# Shaping a minibinder against a SET domain methyltransferase

A tyrosine sits on a strand of this target with acidic side chains close by, so the site offers both a ring to lean on and charges to pair with. The protein is a SET domain-containing protein-lysine N-methyltransferase from Saprospirales. Every structure and binding effect described here is a model's prediction, and none is an experimental finding.

Target sequence: MSLQQAPIFVAYSEVHGKGVFAGRDIEVGEVIEVCPIILFPKDQLADVRKTVLDDYYFDWGEHGEWFAFCMGYGSFYNHSYEPNAEYGMDFDAQTIDFYCIKPIAAGDEILINYNGEADNKEIVWFMK

Starting minibinder: PRRGEGGLTEEKRAVKRARQLFAKGLTLAKQPPSPLVIAQARYELSRLEPVVDAYPENEEIRQLYADALAAVEELEARQ

Predicted structure:
């Protein structure tokens, strides 16, 4: 079963480019979006990195053998070091799931930490 | 990597997985009860059990499981 529990929408962000915004208040612990993925293997990564898609893939797993493009709005969530949402991989369902970790008011931008953990302070690639 | 989960300790990765599975179970538990919804909520709860077993002393994982179980039981009671 596909779980998309909150109305969300894409709009231009004051943070960066396009972003994903809450269409209603979202509570801590709520699923925001369950995104199916398109997997690609490591041997295609060099070709992907020659395109605009270089900024949009996720690692898939810990071993560097697989990568994913997140469907739905999953590639439009912007980065913050103080995120209100988190994402996780569901290897059984082959989805990337986005869920709320701080209350999000209707109209607020939904932000994740691209390092995969809300309190991770490692410098992300576009800030180097 | 562009967006990853690398660099996390095994315990931090387990906490993150527990939050993810909790969110999926809670979302199901808020729906109107039916045999399908209940089965799906119980499935998500069952996926959380190995995470609890792996880190039995982690307070957050333990609390997430307790809250997920309570939510599923409330769903079942509404049927």
């Amino acid at each position: 079963m596909s779980l998309q529990q909150a109305p969300i929408f894409v709009a231009y962000s004051e943070v960066h480019g396009k972003g994903v915004f809450a269409g209603r208040d979202i509570e801590v612990g709520e699923v925001i979006e369950v995104c199916p993925i398109i997997l690609f293997p490591k041997d295609q990564l060099a070709d992907v990195r020659k395109t605009v898609l270089d900024d949009y893939y996720f690692d898939w797993g810990e071993h560097g053998e697989w990568f994913a493009f997140c469907m739905g709005y999953g590639s439009f969530y912007n980065h913050s070091y103080e995120p209100n949402a988190e994402y996780g991989m569901d290897f059984d369902a082959q989805t990337i799931d986005f869920y709320c970790i701080k209350p999000i008011a209707a109209g607020d931008e939904i932000l994740i930490n691209y390092n995969g953990e809300a309190d991770n302070k490692e410098i992300v690639w576009f800030m180097k | 990597p562009r967006r990853g989960e690398g660099g996390l300790t095994e315990e931090k990765r387990a906490v993150k997985r527990a939050r993810q599975l909790f969110a999926k179970g809670l979302t199901l538990a808020k729906q109107p009860p039916s045999p399908l919804v209940i089965a799906q909520a119980r499935y998500e709860l069952s996926r959380l059990e190995p995470v609890v077993d792996a880190y039995p002393e982690n307070e957050e994982i333990r609390q997430l499981y307790a809250d997920a179980l309570a939510a599923v039981e409330e769903l079942e009671a509404r049927q």

The 79-residue binder lays its first helix across that tyrosine, target Tyr99. Its N-terminal loop runs beside target Asp59 and Tyr114, and its second helix reaches target Asp90 and Asp92. All mutations are in the binder, and each candidate is built from the running best and compared with it.

1. What does Leu26→Arg do in the first helix? Result: it is predicted to be helpful, and becomes the running best. The leucine only grazes target Gly29, whereas arginine lies along target Gly29 and Glu30 and forms a salt bridge with target Glu27. A long, positive side chain probably suits this acidic loop better than a short hydrocarbon does.

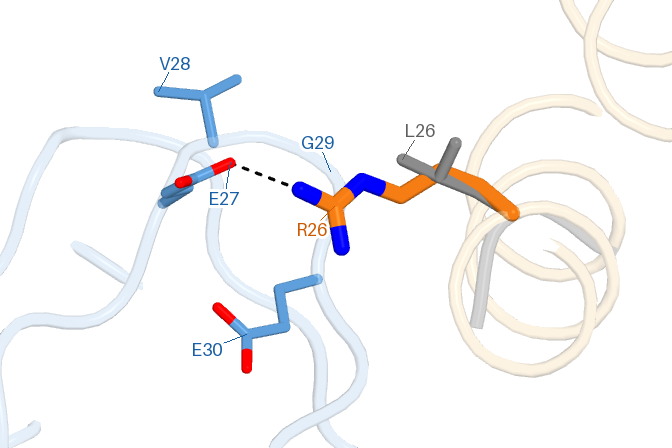
Leu26→Arg beside target Glu27, Gly29 and Glu30, with the old side chain in gray, the new one in orange and target residues in blue. In every panel, a dashed line is a polar contact in that particular model; only those that persist from model to model count as bonds in the text.

2. How does Gln20→Ser fare, earlier in the same helix? Result: the mutation is predicted to be helpful and is carried forward. Serine keeps the hydrogen bond to target Asp97 and the contact with Tyr99, but gives up glutamine's bonds to the backbone of target Gly88 and Met89. Meanwhile, the backbone of binder Glu5 and Gly6 gains hydrogen bonds to target Asp59. The benefit may come from that adjustment, since the local contacts alone do not explain it.

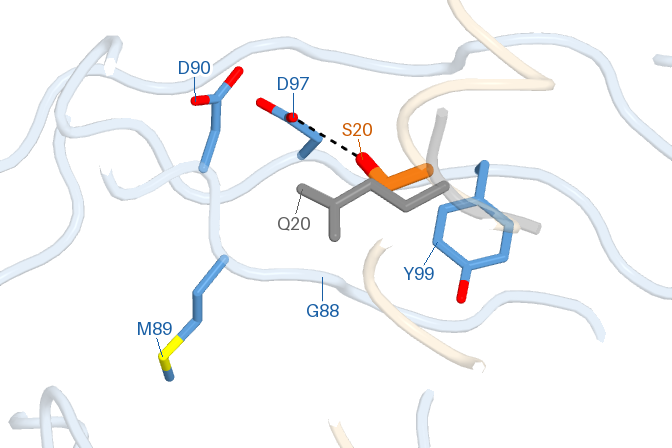
Gln20→Ser near target Gly88, Met89, Asp97 and Tyr99.

3. What happens with Arg13→Tyr, also in the first helix? Result: this is predicted to be harmful, so arginine stays. Its salt bridge with target Glu62 gives way to a ring that merely brushes target Gly61 and Glu62. The likely cost is a lost charge pair with little packing in return.

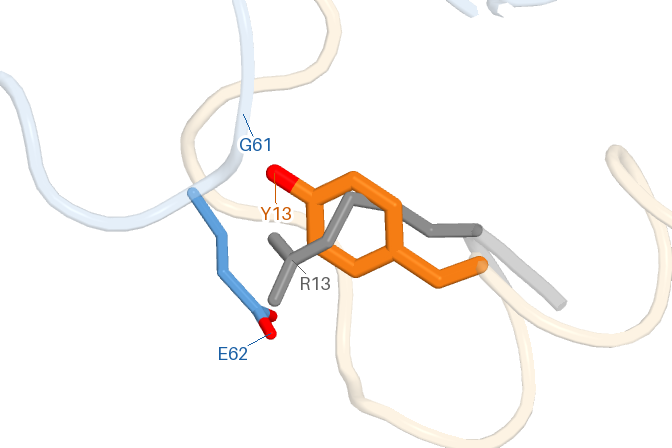
Arg13→Tyr next to target Gly61 and Glu62.

4. What comes of Ser20→Gln + Val37→Arg + Gln40→Asp, spread over the first and second helices? Result: the set is predicted to be harmless but no better, and is not kept. Gln20 recovers its bonds to the backbone of target Gly88 and Met89, while Arg37 and Asp40 both hydrogen-bond to the backbone of target Ser2. However, binder Glu5 and Gly6 let go of target Asp59, so gains and losses may cancel.

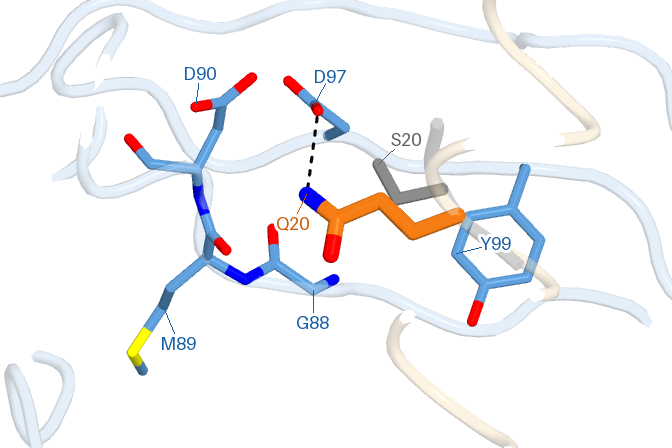
Ser20→Gln among target Gly88, Met89, Asp97 and Tyr99.

5. How about Arg3→Trp + Glu5→Leu + Ser20→Met, in the N-terminal loop and first helix? Result: the combination is predicted to be harmful and is dropped. Tryptophan rests against target Phe58, Ile112 and Tyr114, but lacks arginine's hydrogen bonds to target Tyr56, Asp59 and Tyr114. Leu5 finds no lasting partner, and Met20 touches target Asp97 without bonding to it. Trading polar anchors for hydrophobic bulk seems a poor exchange, though no single mutation can be blamed.

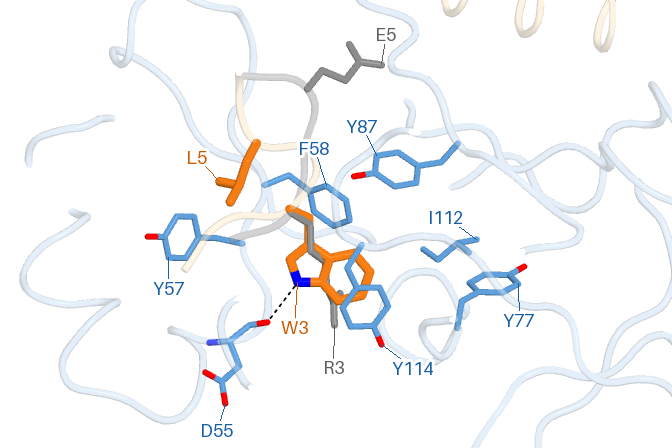
Arg3→Trp + Glu5→Leu near target Asp55, Phe58, Ile112 and Tyr114.

6. Where does Glu5→Asp + Ser20→Gln + Arg26→Leu lead? Result: this candidate is predicted to be very harmful, and the running best stands. Asp5 loses the backbone bond to target Asp59 and puts its own negative charge near that residue. Leu26 forfeits the salt bridge with target Glu27 that the first candidate gained. Both are plausible causes, and Gln20's restored backbone contacts do not make up the difference.

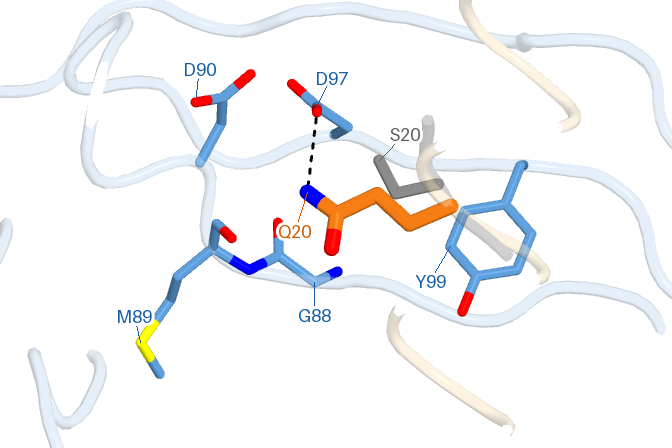
Ser20→Gln with target Gly88, Met89, Asp97 and Tyr99.

7. What is the effect of Glu5→Leu + Ser20→Gly + Phe22→Tyr? Result: together they are predicted to be harmful, and none is kept. This time Leu5 holds the backbone bond to target Asp59 and nestles against target Tyr87, Met89 and Gly116. Gly20, however, cannot bond to target Asp97 as serine does, and Tyr22 loses phenylalanine's faint contact with target Gly29. Glycine also tends to loosen helices, which may contribute.

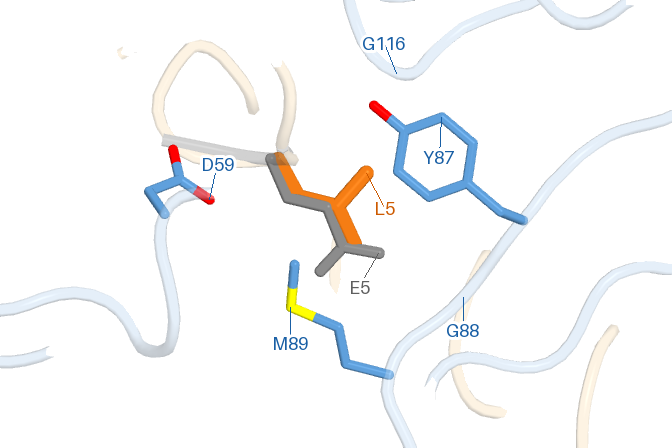
Glu5→Leu beside target Asp59, Tyr87, Met89 and Gly116.

8. Does Leu28→Val matter, late in the first helix? Result: it is predicted to be harmful, and leucine is retained. Leucine covers target Ser2 and Leu3, while valine hardly reaches Leu3. Neighboring binder Thr27 also loses its hydrogen bond to the backbone of target Val31. The extra length of leucine appears to help seat this end of the helix.

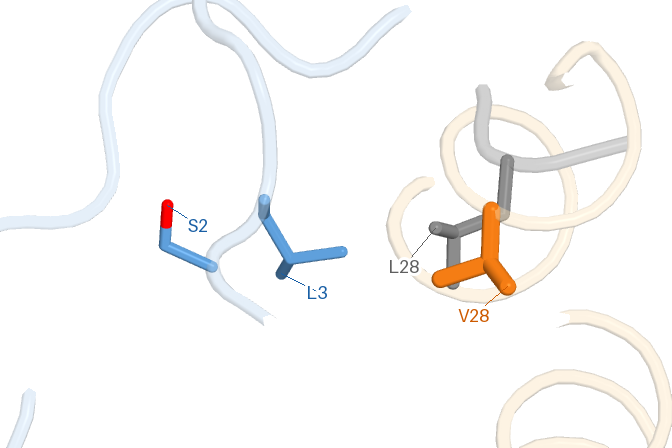
Leu28→Val facing target Ser2 and Leu3.

9. What about Arg2→His + Ser20→Ala + Leu36→Phe, in the N-terminal loop and both interface helices? Result: the trio is predicted to be harmful and is set aside. His2 keeps contact with target Tyr57 and adds Asp59, and Phe36 meets target Ser2 much as leucine does. The clearer losses are the hydrogen bond from position 20 to target Asp97 and the hold of binder Gln31 on target Gln4. Either could contribute.

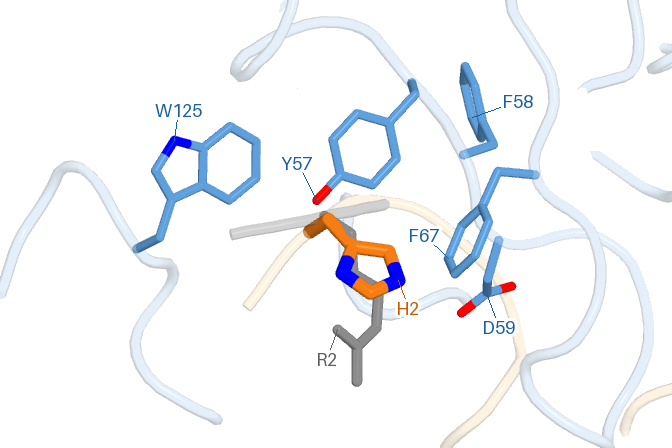
Arg2→His near target Tyr57 and Asp59.

10. How does the binder respond to Gly4→Tyr + Glu5→Asp + Arg19→Phe? Result: these mutations are predicted to be harmful as a group, leaving the running best unchanged. Tyr4 touches target Asn115 but loses glycine's backbone bond to target Gly116, and Asp5 again sits near the like charge of target Asp59. In the first helix, Phe19 spreads over target Gly29, Tyr99 and Ile101 at the price of the salt bridge with Glu86. The added packing seems not to repay the electrostatic cost.

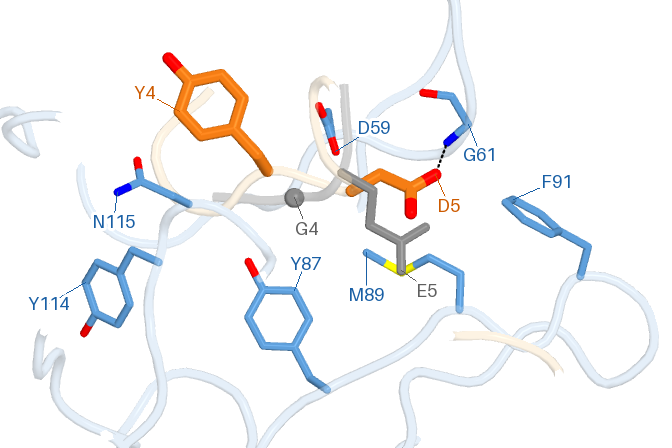
Gly4→Tyr + Glu5→Asp near target Asp59, Tyr87, Tyr114 and Asn115.

11. What follows from Ala23→Glu, midway along the first helix? Result: it is predicted to be strongly harmful, so alanine remains. Glutamate still touches target Tyr99 and also reaches Gly29, but binder Arg19 and Lys16 lose their contacts with target Glu86. A larger, negative side chain probably fits badly against the ring on this acidic surface and disturbs its neighbors.

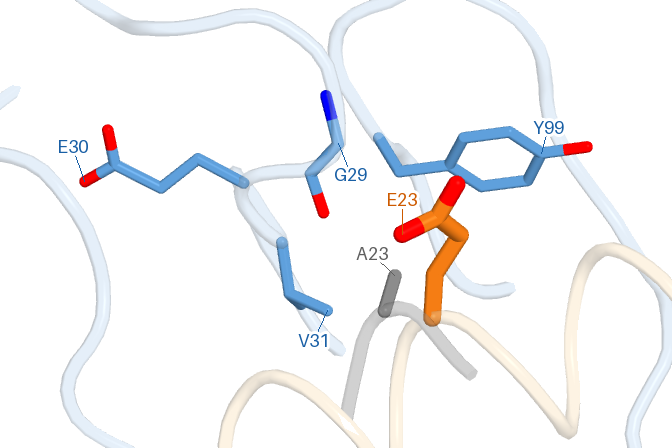
Ala23→Glu between target Gly29 and Tyr99.

12. How does Ser20→Gln + Gln40→Asp + Ser46→Gly turn out? Result: the set is predicted to be helpful and becomes the running best. Gln20 again bonds to target Gly88, Met89 and Asp97, and Asp40 preserves the hydrogen bond to target Ser2. Position 46, in the second helix, has no stable target contact before or after. Candidate 4 shares the first two mutations and brings no gain, so having Gly46 or keeping Val37 apparently matters, for reasons the contacts leave unclear.

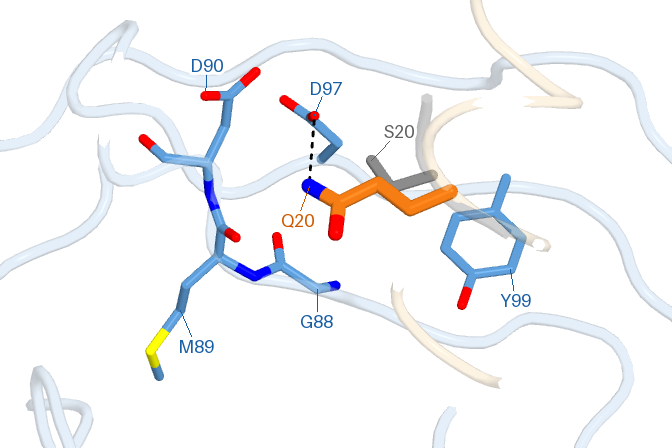
Ser20→Gln alongside target Gly88, Met89, Asp97 and Tyr99.

13. What does Pro1→Asn do at the binder's tip? Result: it is predicted to be harmless, with no real gain, and is not adopted. Proline only skims target Asp55 and Trp125, while asparagine hydrogen-bonds to target Asp54, Tyr57 and Trp125. New bonds at a chain end may earn little because they compete with water and restrain a mobile residue.

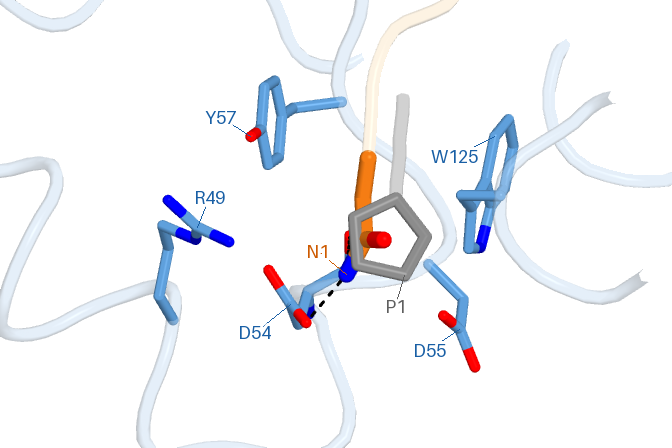
Pro1→Asn near target Asp54, Asp55, Tyr57 and Trp125.

14. And Arg47→Ser, in the second helix? Result: the prediction is that it is harmful, and arginine stays. Arginine forms salt bridges with target Asp90 and Asp92, whereas serine makes no lasting contact. This acidic pair seems to call for both reach and positive charge.

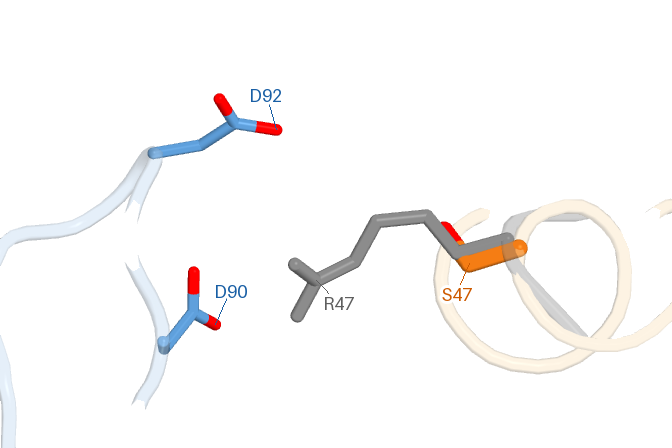
Arg47→Ser opposite target Asp90 and Asp92.

15. What does Thr27→Glu bring to the first helix? Result: it is predicted to be severely harmful and is discarded. Threonine fits against target Leu3 and Val31 and hydrogen-bonds to the Val31 backbone. Glutamate scarcely meets Val31, and binder Leu28 and Gln31 lose contacts with the target's N-terminus. A carboxylate probably suits this partly hydrophobic spot poorly, and it cannot donate a hydrogen bond as threonine can.

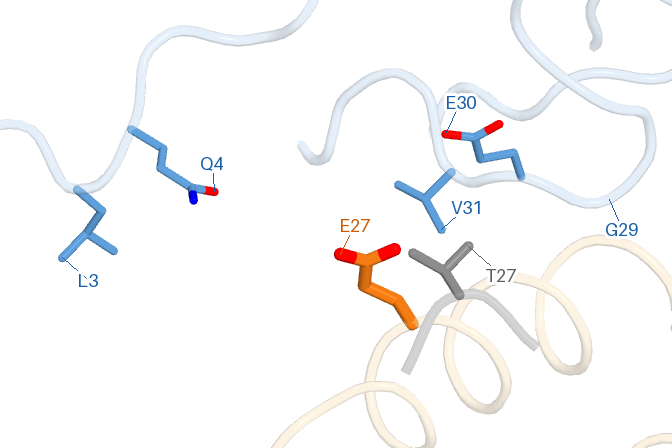
Thr27→Glu near target Leu3, Gln4 and Val31.

16. How does Gly4→Leu play out in the N-terminal loop? Result: it is predicted to be harmless without being an advance, so glycine is kept. Leucine preserves the backbone bonds to target Tyr87 and Tyr114 and adds contact with Asn115. The bond to target Gly116 disappears, as does the salt bridge from binder Lys12 to target Glu117. The loop appears to accommodate a side chain here in a roughly even trade.

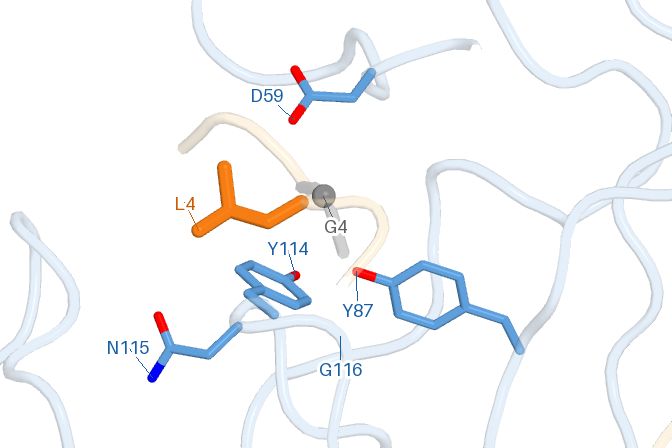
Gly4→Leu beside target Tyr87, Tyr114, Asn115 and Gly116.

The overall best is candidate 12, which differs from the start by Leu26→Arg + Gln40→Asp + Ser46→Gly, with position 20 back at glutamine. It is predicted to be a large improvement on the starting design, and its modelled interface is a confident one.

Final minibinder: PRRGEGGLTEEKRAVKRARQLFAKGRTLAKQPPSPLVIADARYELGRLEPVVDAYPENEEIRQLYADALAAVEELEARQ

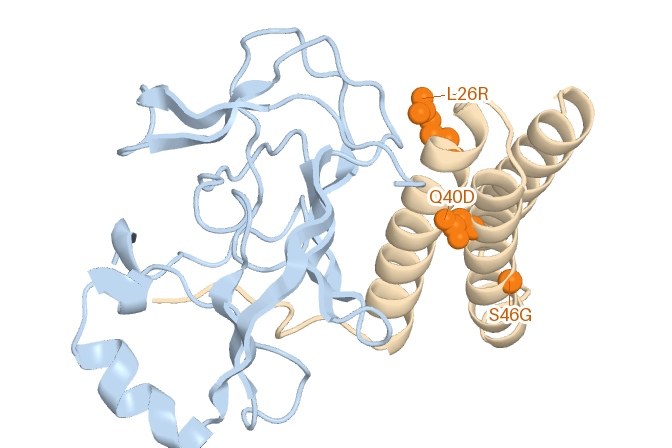
The whole final complex, with the target in pale blue, the binder in pale orange and side chains that differ from the start as orange spheres.

What does this target want from a binder? Above all, the predictions favor long, positive side chains facing its acidic residues. Single mutations support binder Arg13 at target Glu62, Arg26 at target Glu27, and Arg47 at target Asp90 and Asp92. Binder Lys12, Arg19 and Lys24 follow the same pattern in the modelled complex, without having been tested alone.

Along the first helix, the predictions favor a small Ala23 over target Tyr99, a compact hydrogen-bond donor in Thr27 at target Val31, and the full length of Leu28 against target Ser2 and Leu3. At position 20, serine and glutamine both appear in improved designs, and both hydrogen-bond to target Asp97. In the N-terminal loop, Arg3 and the backbone of position 4 supply a web of hydrogen bonds, while positions 1 and 4 each tolerate a different side chain.

The predictions most clearly disfavor glutamate at binder position 23 or 27. They also argue against giving up the arginine salt bridges for neutral residues, and against assuming that more contacts will improve predicted binding.